Mutations in a minibinder against a CdiI immunity protein

The site on this target, a CdiI immunity protein domain-containing protein from Acidobacteriota, posed a mixed chemical problem. A 63-residue minibinder had to cover helices bearing both polar and aliphatic side chains while accommodating loops rich in lysine and proline. All structures and binding outcomes described here were computed, and none was measured experimentally.

Target sequence: MTTNIPNAKPEITPANFPALRSFLRGYFHEDVADEYGTPVDAADQFCEDADGDERTAVANEWTLLMNLLQGRPLPEINQALIGKLGGAVRLNEEEIQQVSQIFARCLAVKPRKVANH

Starting binder: SDIDEVALQPQMYDEKDVPRNALVAYDKKGKMNLIFDKDEIISFLEENGYEIDEKVLEFLAKQ

Folding the sequences together gives this model.
């Protein structure tokens, strides 16, 4: 039954990005400034709050989203975050980069850096 | 080194839209770089001071 069509790129939908959507609705909401300060601070707080499985799932989905949107203009990235996935926070390029770096620390398989290098 | 964060992630999409296992690297400016070729991933890790342990080898073998 399973089709052998190569794994097509997923559409950017809540069904394909459920953990990321949950993060966006819980942390990137209209009160982000009052609750967390900056979107970067909100992402930091999520990584402290979440358990490992949730943290990994969101980090994976964010990284995949950035891969799928690589090379796209900033308005298209924000349309995905807000219009397609339900966040309420518009990010600039620097914030996208900083949030991406935060989530990269949460990815599941991290090579170990050699000590005293 | 300008590399800030490194991880290994399955199901990333290369320039031909083929899903492959990838090394995901962010430099200190926040630019994301993806490396899909196994030999290039190994070279990248060694050049930047990362250990090639069993976990890394198992990940690379799964392609």
């Amino acid at each position: 039954m399973t089709t052998n069509i190569p794994n097509a790129k997923p559409e950017i939908t809540p069904a394909n990005f459920p953990a990321l959507r949950s993060f966006l609705r819980g942390y990137f909401h209209e009160d982000v400034a009052d609750e967390y300060g900056t979107p970067v601070d909100a992402a930091d707080q999520f990584c402290e709050d979440a358990d490992g499985d949730e943290r990994t799932a969101v980090a994976n989905e964010w990284t995949l989203l950035m891969n799928l949107l690589q090379g796209r203009p900033l308005p298209e990235i924000n349309q995905a975050l807000i219009g397609k996935l339900g966040g309420a926070v518009r990010l600039n390029e620097e914030e996208i980069q900083q949030v991406s770096q935060i989530f990269a620390r949460c990815l599941a398989v991290k090579p170990r850096k050699v000590a005293n290098h | 080194s300008d590399i800030d964060e490194v991880a290994l992630q399955p199901q990333m999409y290369d320039e031909k839209d083929v899903p492959r296992n990838a090394l995901v690297a962010y430099d200190k400016k926040g630019k994301m770089n993806l490396i899909f070729d196994k030999d290039e991933i190994i070279s990248f890790l060694e050049e930047n001071g990362y250990e090639i342990d069993e976990k890394v080898l198992e990940f690379l073998a799964k392609q």

All mutations were in the binder. Each design was made from, and compared with, the best so far, termed the incumbent.

Design 1. Gln9Thr, Gly30Gln and Gly49Trp gave a much lower predicted affinity. Gln9 had hydrogen-bonded to the backbone of target Asn60, Gly30 had lain near target Gln97, and Gly49 had paired backbones with target Val114. Replacing glycines may have caused crowding or strain, but no reliable complex emerged to show this.

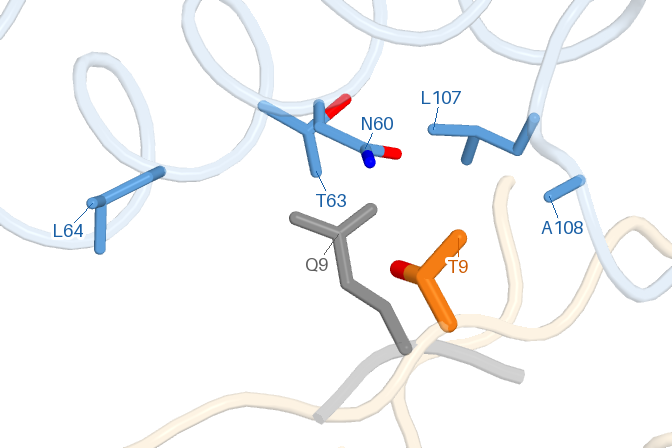
Gln9Thr is overlaid on the earlier pose near target Asn60 and Thr63, with the old side chain gray, the new one orange and target residues blue. The close-ups each come from a single predicted structure, whose polar contacts are dashed; the text goes by what most predictions agree on, which may be fewer bonds.

Design 2. Asp4Ala, Val6Glu and Asp27Leu were computed to be strongly unfavorable. Asp4 and the Asp27 backbone had hydrogen-bonded to target Gln101, while Val6 had rested against target Pro111. A carboxylate may suit that nonpolar ring poorly, although the binder could not be placed with confidence.

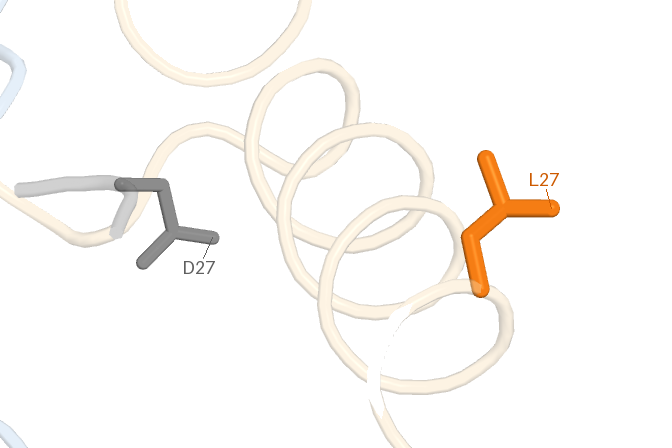
Asp27Leu is overlaid on the earlier pose, with no target residue close enough to draw.

Design 3. With Leu34Phe, Tyr50Phe and Leu60Val, predicted affinity was higher, and all three were carried forward. Leu34 had contacted only target Asn67, whereas Phe34 also reached Thr63 and Gln70, suggesting that a broad ring covered this helix better. Phe50 still met target Pro111 and Lys113 without the hydroxyl, and binder position 60 made no lasting contact in either form. The individual contributions were not separated.

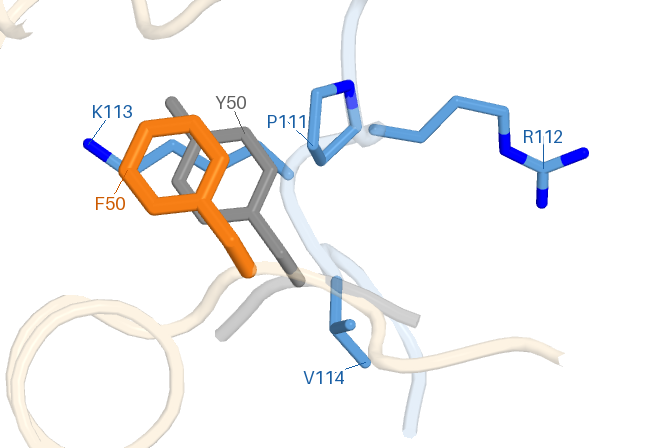
Tyr50Phe is shown beside target Pro111, Arg112, Lys113 and Val114.

Design 4. Asp17Asn and Lys55Met left predicted affinity essentially unchanged and were not retained. A hydrogen bond from Asn17 replaced the salt bridge to target Lys9, and Met55 lay against target Val109 as lysine had. Neither charge appeared essential.

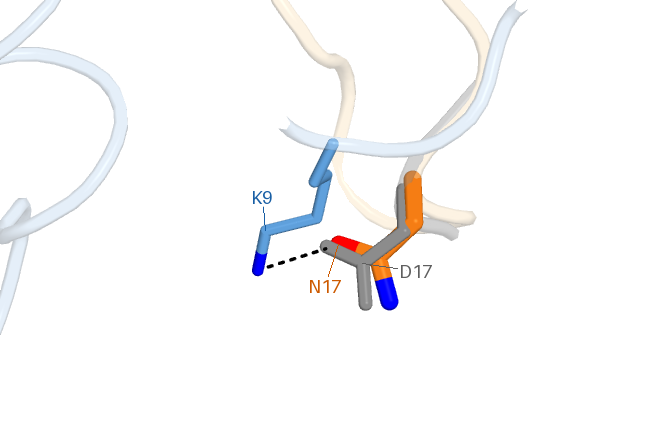
Asp17Asn is shown with target Lys9.

Design 5. Predicted affinity was far lower with Ala7Asp and Asn48Trp. Position 7 exchanged nonpolar contact with target Leu107 for a salt bridge to Lys110, and position 48 gained a backbone hydrogen bond to target Lys113. These bonds may not have repaid the cost of desolvating aspartate or accommodating tryptophan.

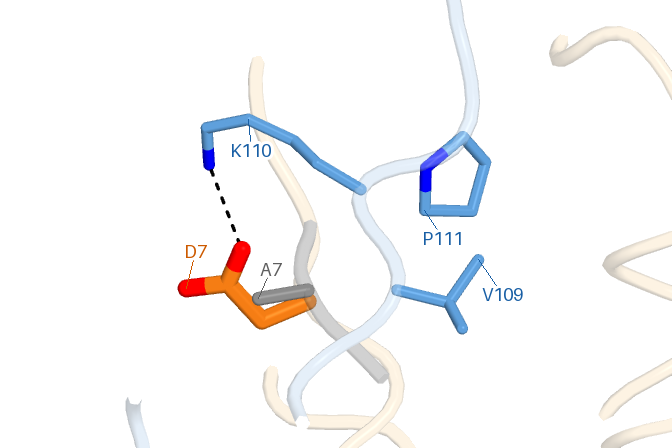
Ala7Asp is shown near target Val109, Lys110 and Pro111, with the old binder overlaid on the new pose.

Design 6. Glu5Thr and Val6Ile were computed to be roughly neutral, so the incumbent stood. The shorter Thr5 lost the salt bridge to target Lys110, while Ile6 preserved contact with target Pro111. That ion pair thus seemed to contribute little.

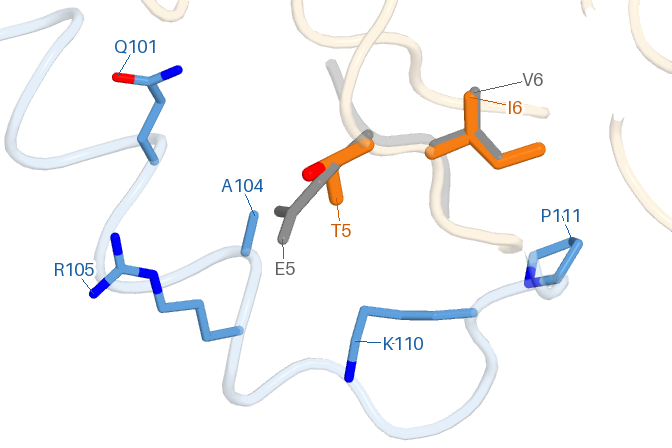
Glu5Thr and Val6Ile appear with target Ala104, Lys110 and Pro111.

Design 7. Phe36Leu and Glu51Tyr lowered predicted affinity. Tyr51 kept the backbone pairing with target Arg112 and lay along Arg112 to Val114, but gave up the salt bridge. Leu36 lost a marginal contact with target Asn67. Either the missing charge or the missing ring could have been responsible.

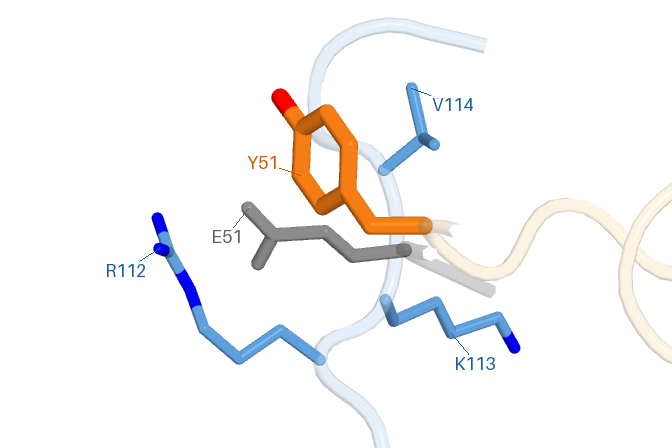
Glu51Tyr is shown alongside target Arg112, Lys113 and Val114.

Design 8. Gly30Glu with Met32Leu was computed to be highly unfavorable. Met32 had spanned target Thr63, Met66 and Ser100, and Gly30 had grazed target Gln97, Ser100 and Gln101. No dependable pose was obtained. Branched leucine may have lacked methionine's reach, or glutamate may not have fitted.

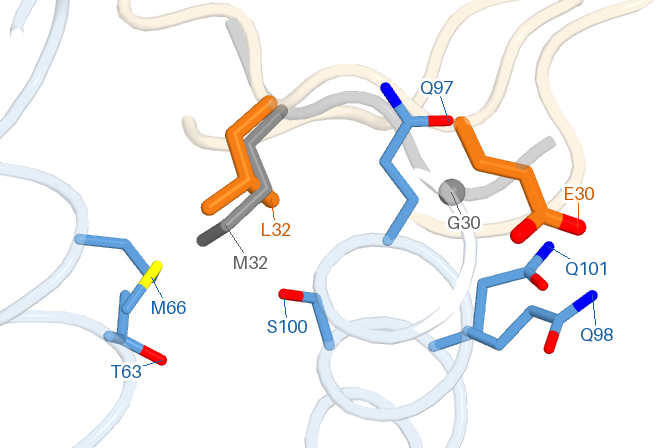
Met32Leu and Gly30Glu are overlaid on the earlier pose near target Thr63, Met66, Gln97 and Ser100.

Design 9. After Glu5Phe, Ala7Val and Asp17Gly, predicted affinity was about the same, and the incumbent remained. Salt bridges to target Lys110 and Lys9 disappeared, while Phe5 spread over target Gln101, Ala104, Arg105 and Lys110. Val7 met target Lys110 instead of Leu107. Both bridges again looked dispensable, although new packing may have compensated.

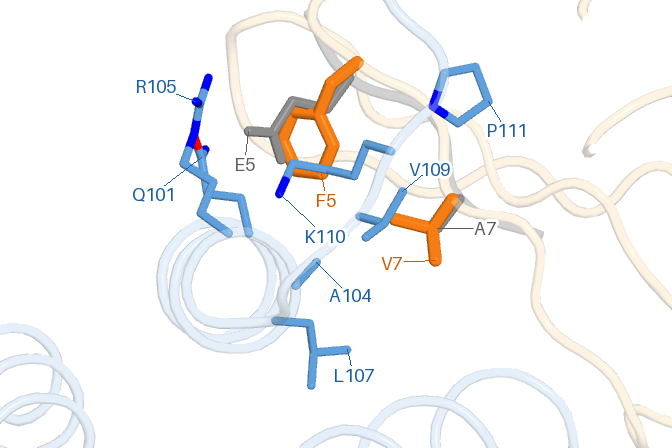
Glu5Phe and Ala7Val appear with target Ala104, Arg105, Leu107 and Lys110.

Design 10. Leu8Lys, Asn21Leu and Phe36Tyr sharply lowered predicted affinity. Leu8 had paired backbones with target Val109 and nestled against Val109 and Pro111, whereas the other two positions had made little or no contact. Lysine plausibly suited this nonpolar patch within a basic loop poorly, but the complex was too uncertain to confirm it.

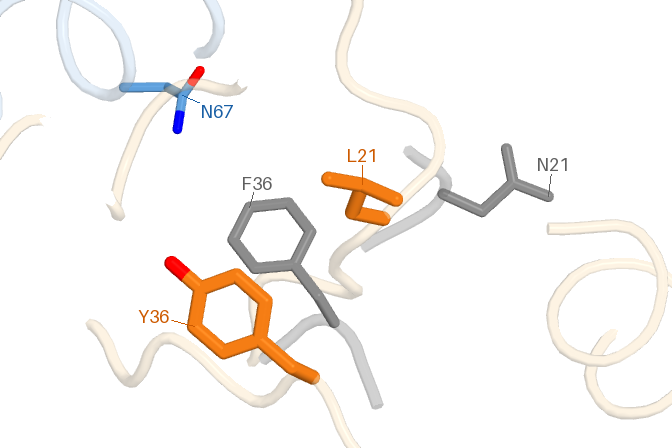
Phe36Tyr and Asn21Leu are overlaid on the earlier pose with target Asn67.

Design 11. The combination of Asp4Arg, Phe34His and Gly49Phe was computed to be very unfavorable. No trustworthy binding mode was found. Arginine added positive charge toward an already basic site, histidine made the ring facing target Thr63 and Asn67 smaller and more polar, and Phe49 may have disturbed backbone pairing with target Val114.

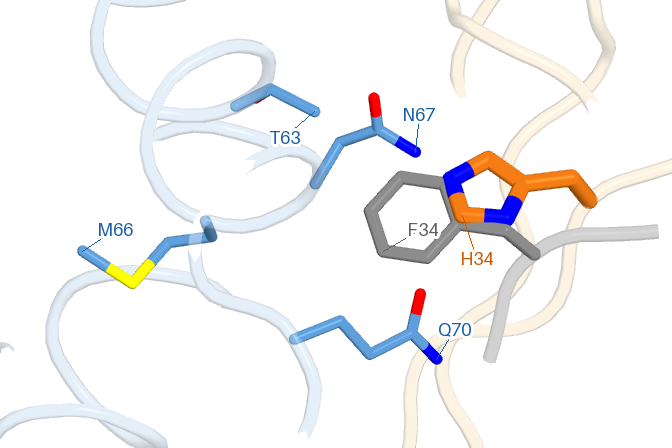
Phe34His is shown with target Thr63, Met66, Asn67 and Gln70.

Design 12. Lys28Gln, Gly30Leu and Lys31Ser yielded a far lower predicted affinity. The backbone hydrogen bond from position 28 to target Gln101 vanished, and none of the new residues held a steady contact. The binder shifted, also losing the bond from its Gln9 to target Asn60. This segment may help to seat the whole interface.

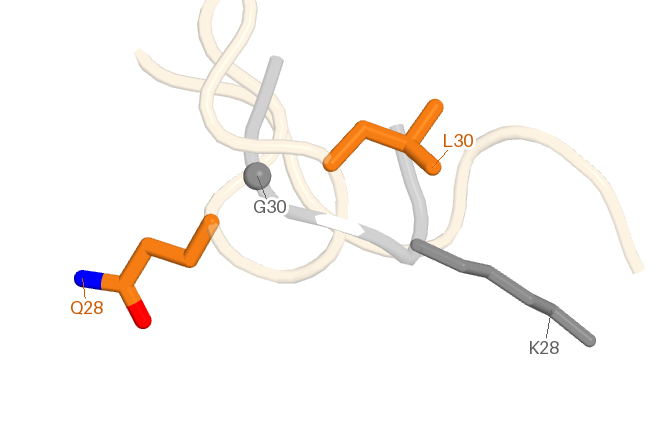
Gly30Leu and Lys28Gln are shown with the old binder overlaid on the new pose and no target residue within drawing range.

Design 13. Predicted affinity was much lower for Gln9Asn with Lys31Gln. Asn9 still hydrogen-bonded to target Asn60 but leaned on Thr63 rather than Leu107, and binder Lys28 lost its bond to target Gln101. Position 31 remained peripheral, suggesting that glutamine's extra methylene at position 9 mattered.

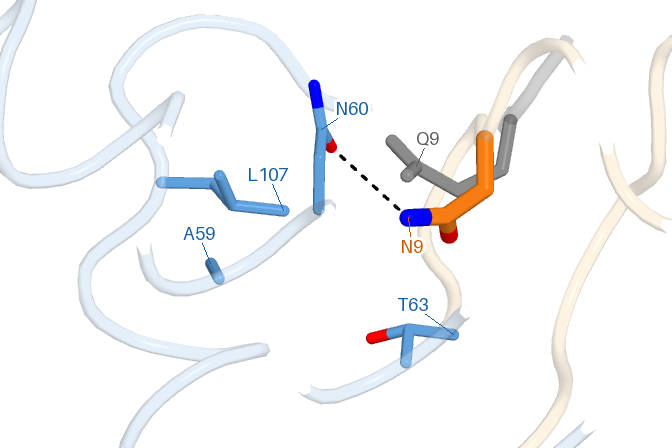
Gln9Asn appears among target Ala59, Asn60, Thr63 and Leu107.

Design 14. Pro19Glu and Asn33Gln were computed to be favorable, giving a new incumbent. Glu19 touched target Asn7 as proline had, and position 33 still had no persistent contact. Binder Phe34 now also reached target Met66, but contacts at the mutated positions did not explain the gain.

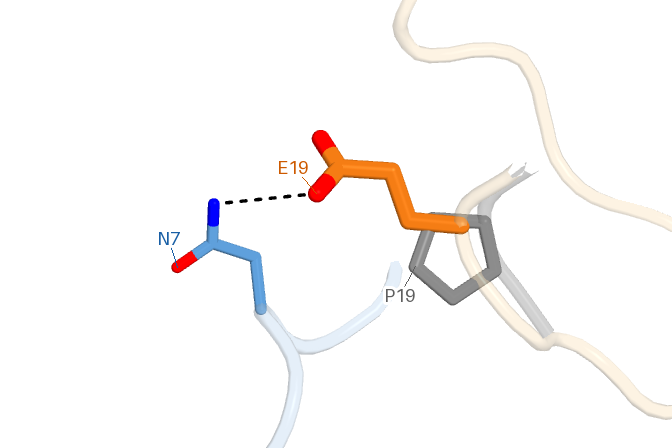
Pro19Glu is shown beside target Asn7.

Design 15. Glu19Gln and Phe34Tyr resulted in lower predicted affinity. Gln19 stayed against target Asn7, while Tyr34 hydrogen-bonded to the backbone of target Thr63 and Asn67 but lost Met66. Elsewhere, binder Leu8 parted from target Val109. The added polar bonds apparently did not offset these losses.

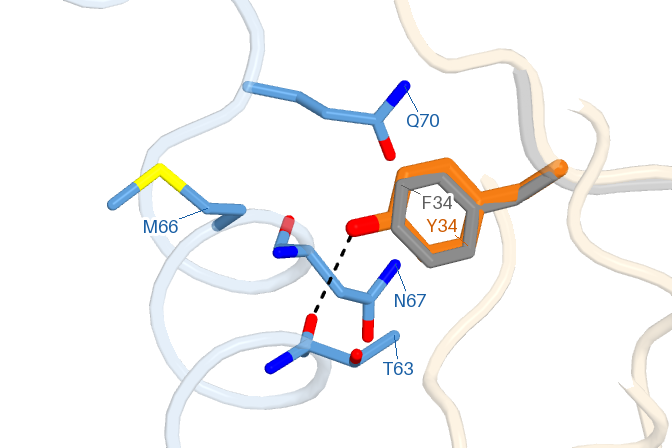
Phe34Tyr appears with target Thr63, Met66, Asn67 and Gln70.

Design 16. Tyr13Asp and Gly30Gln were computed to be severely unfavorable. Tyr13 had bridged target Ala8, Lys9 and Pro10 to the helical Leu64 and Leu68, a largely nonpolar surface that a short carboxylate would cover poorly. However, no credible pose remained, and Gly30 was replaced too, so the cause was unresolved.

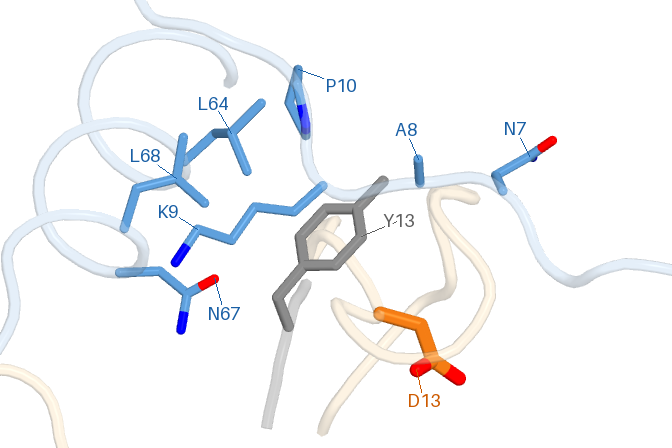
Tyr13Asp is overlaid on the earlier pose near target Ala8, Lys9, Pro10, Leu64 and Leu68.

Design 17. With Ile3Leu and Phe34Val, predicted affinity was far lower. Position 3 lost its backbone hydrogen bond to target Lys113. Val34 only brushed target Gln70, where phenylalanine had also covered Thr63, Met66 and Asn67, so valine was probably too short.

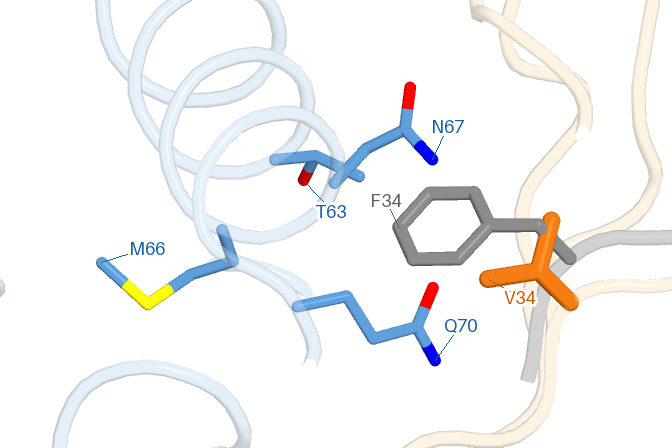
Phe34Val is shown facing target Thr63, Met66, Asn67 and Gln70.

Design 14 was the best overall, carrying Pro19Glu, Asn33Gln, Leu34Phe, Tyr50Phe and Leu60Val. Its interface was modelled with confidence, and its predicted affinity was far higher than that of the starting binder.

Final binder: SDIDEVALQPQMYDEKDVERNALVAYDKKGKMQFIFDKDEIISFLEENGFEIDEKVLEFVAKQ

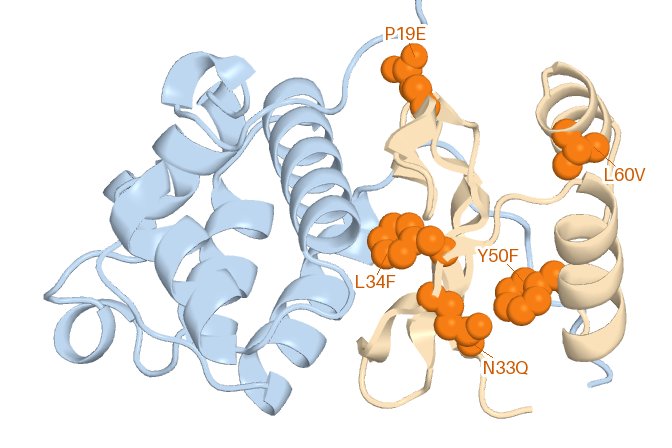
The final complex shows the target in pale blue and the binder in pale orange, with side chains that differ from the start as orange spheres.

Because mutations came in groups, the target's preferences at single positions remained inferences. Over its helices, the predictions favored large hydrophobic binder residues: phenylalanine at 34, tyrosine at 13 and flexible methionine at 32. They also favored a glutamine at 9, long enough to reach both target Asn60 and Leu107. Along the target's basic tail, they favored backbone pairing through binder Leu8, Gly49 and Glu51, with nonpolar side chains at 6 to 8 and possibly an acid at 51. Salt bridges from binder positions 5 and 17 appeared optional. The predictions argued against charges at 6 to 8, larger residues in place of Gly30 or Gly49, a shorter side chain at 9, and smaller or more polar replacements for Phe34.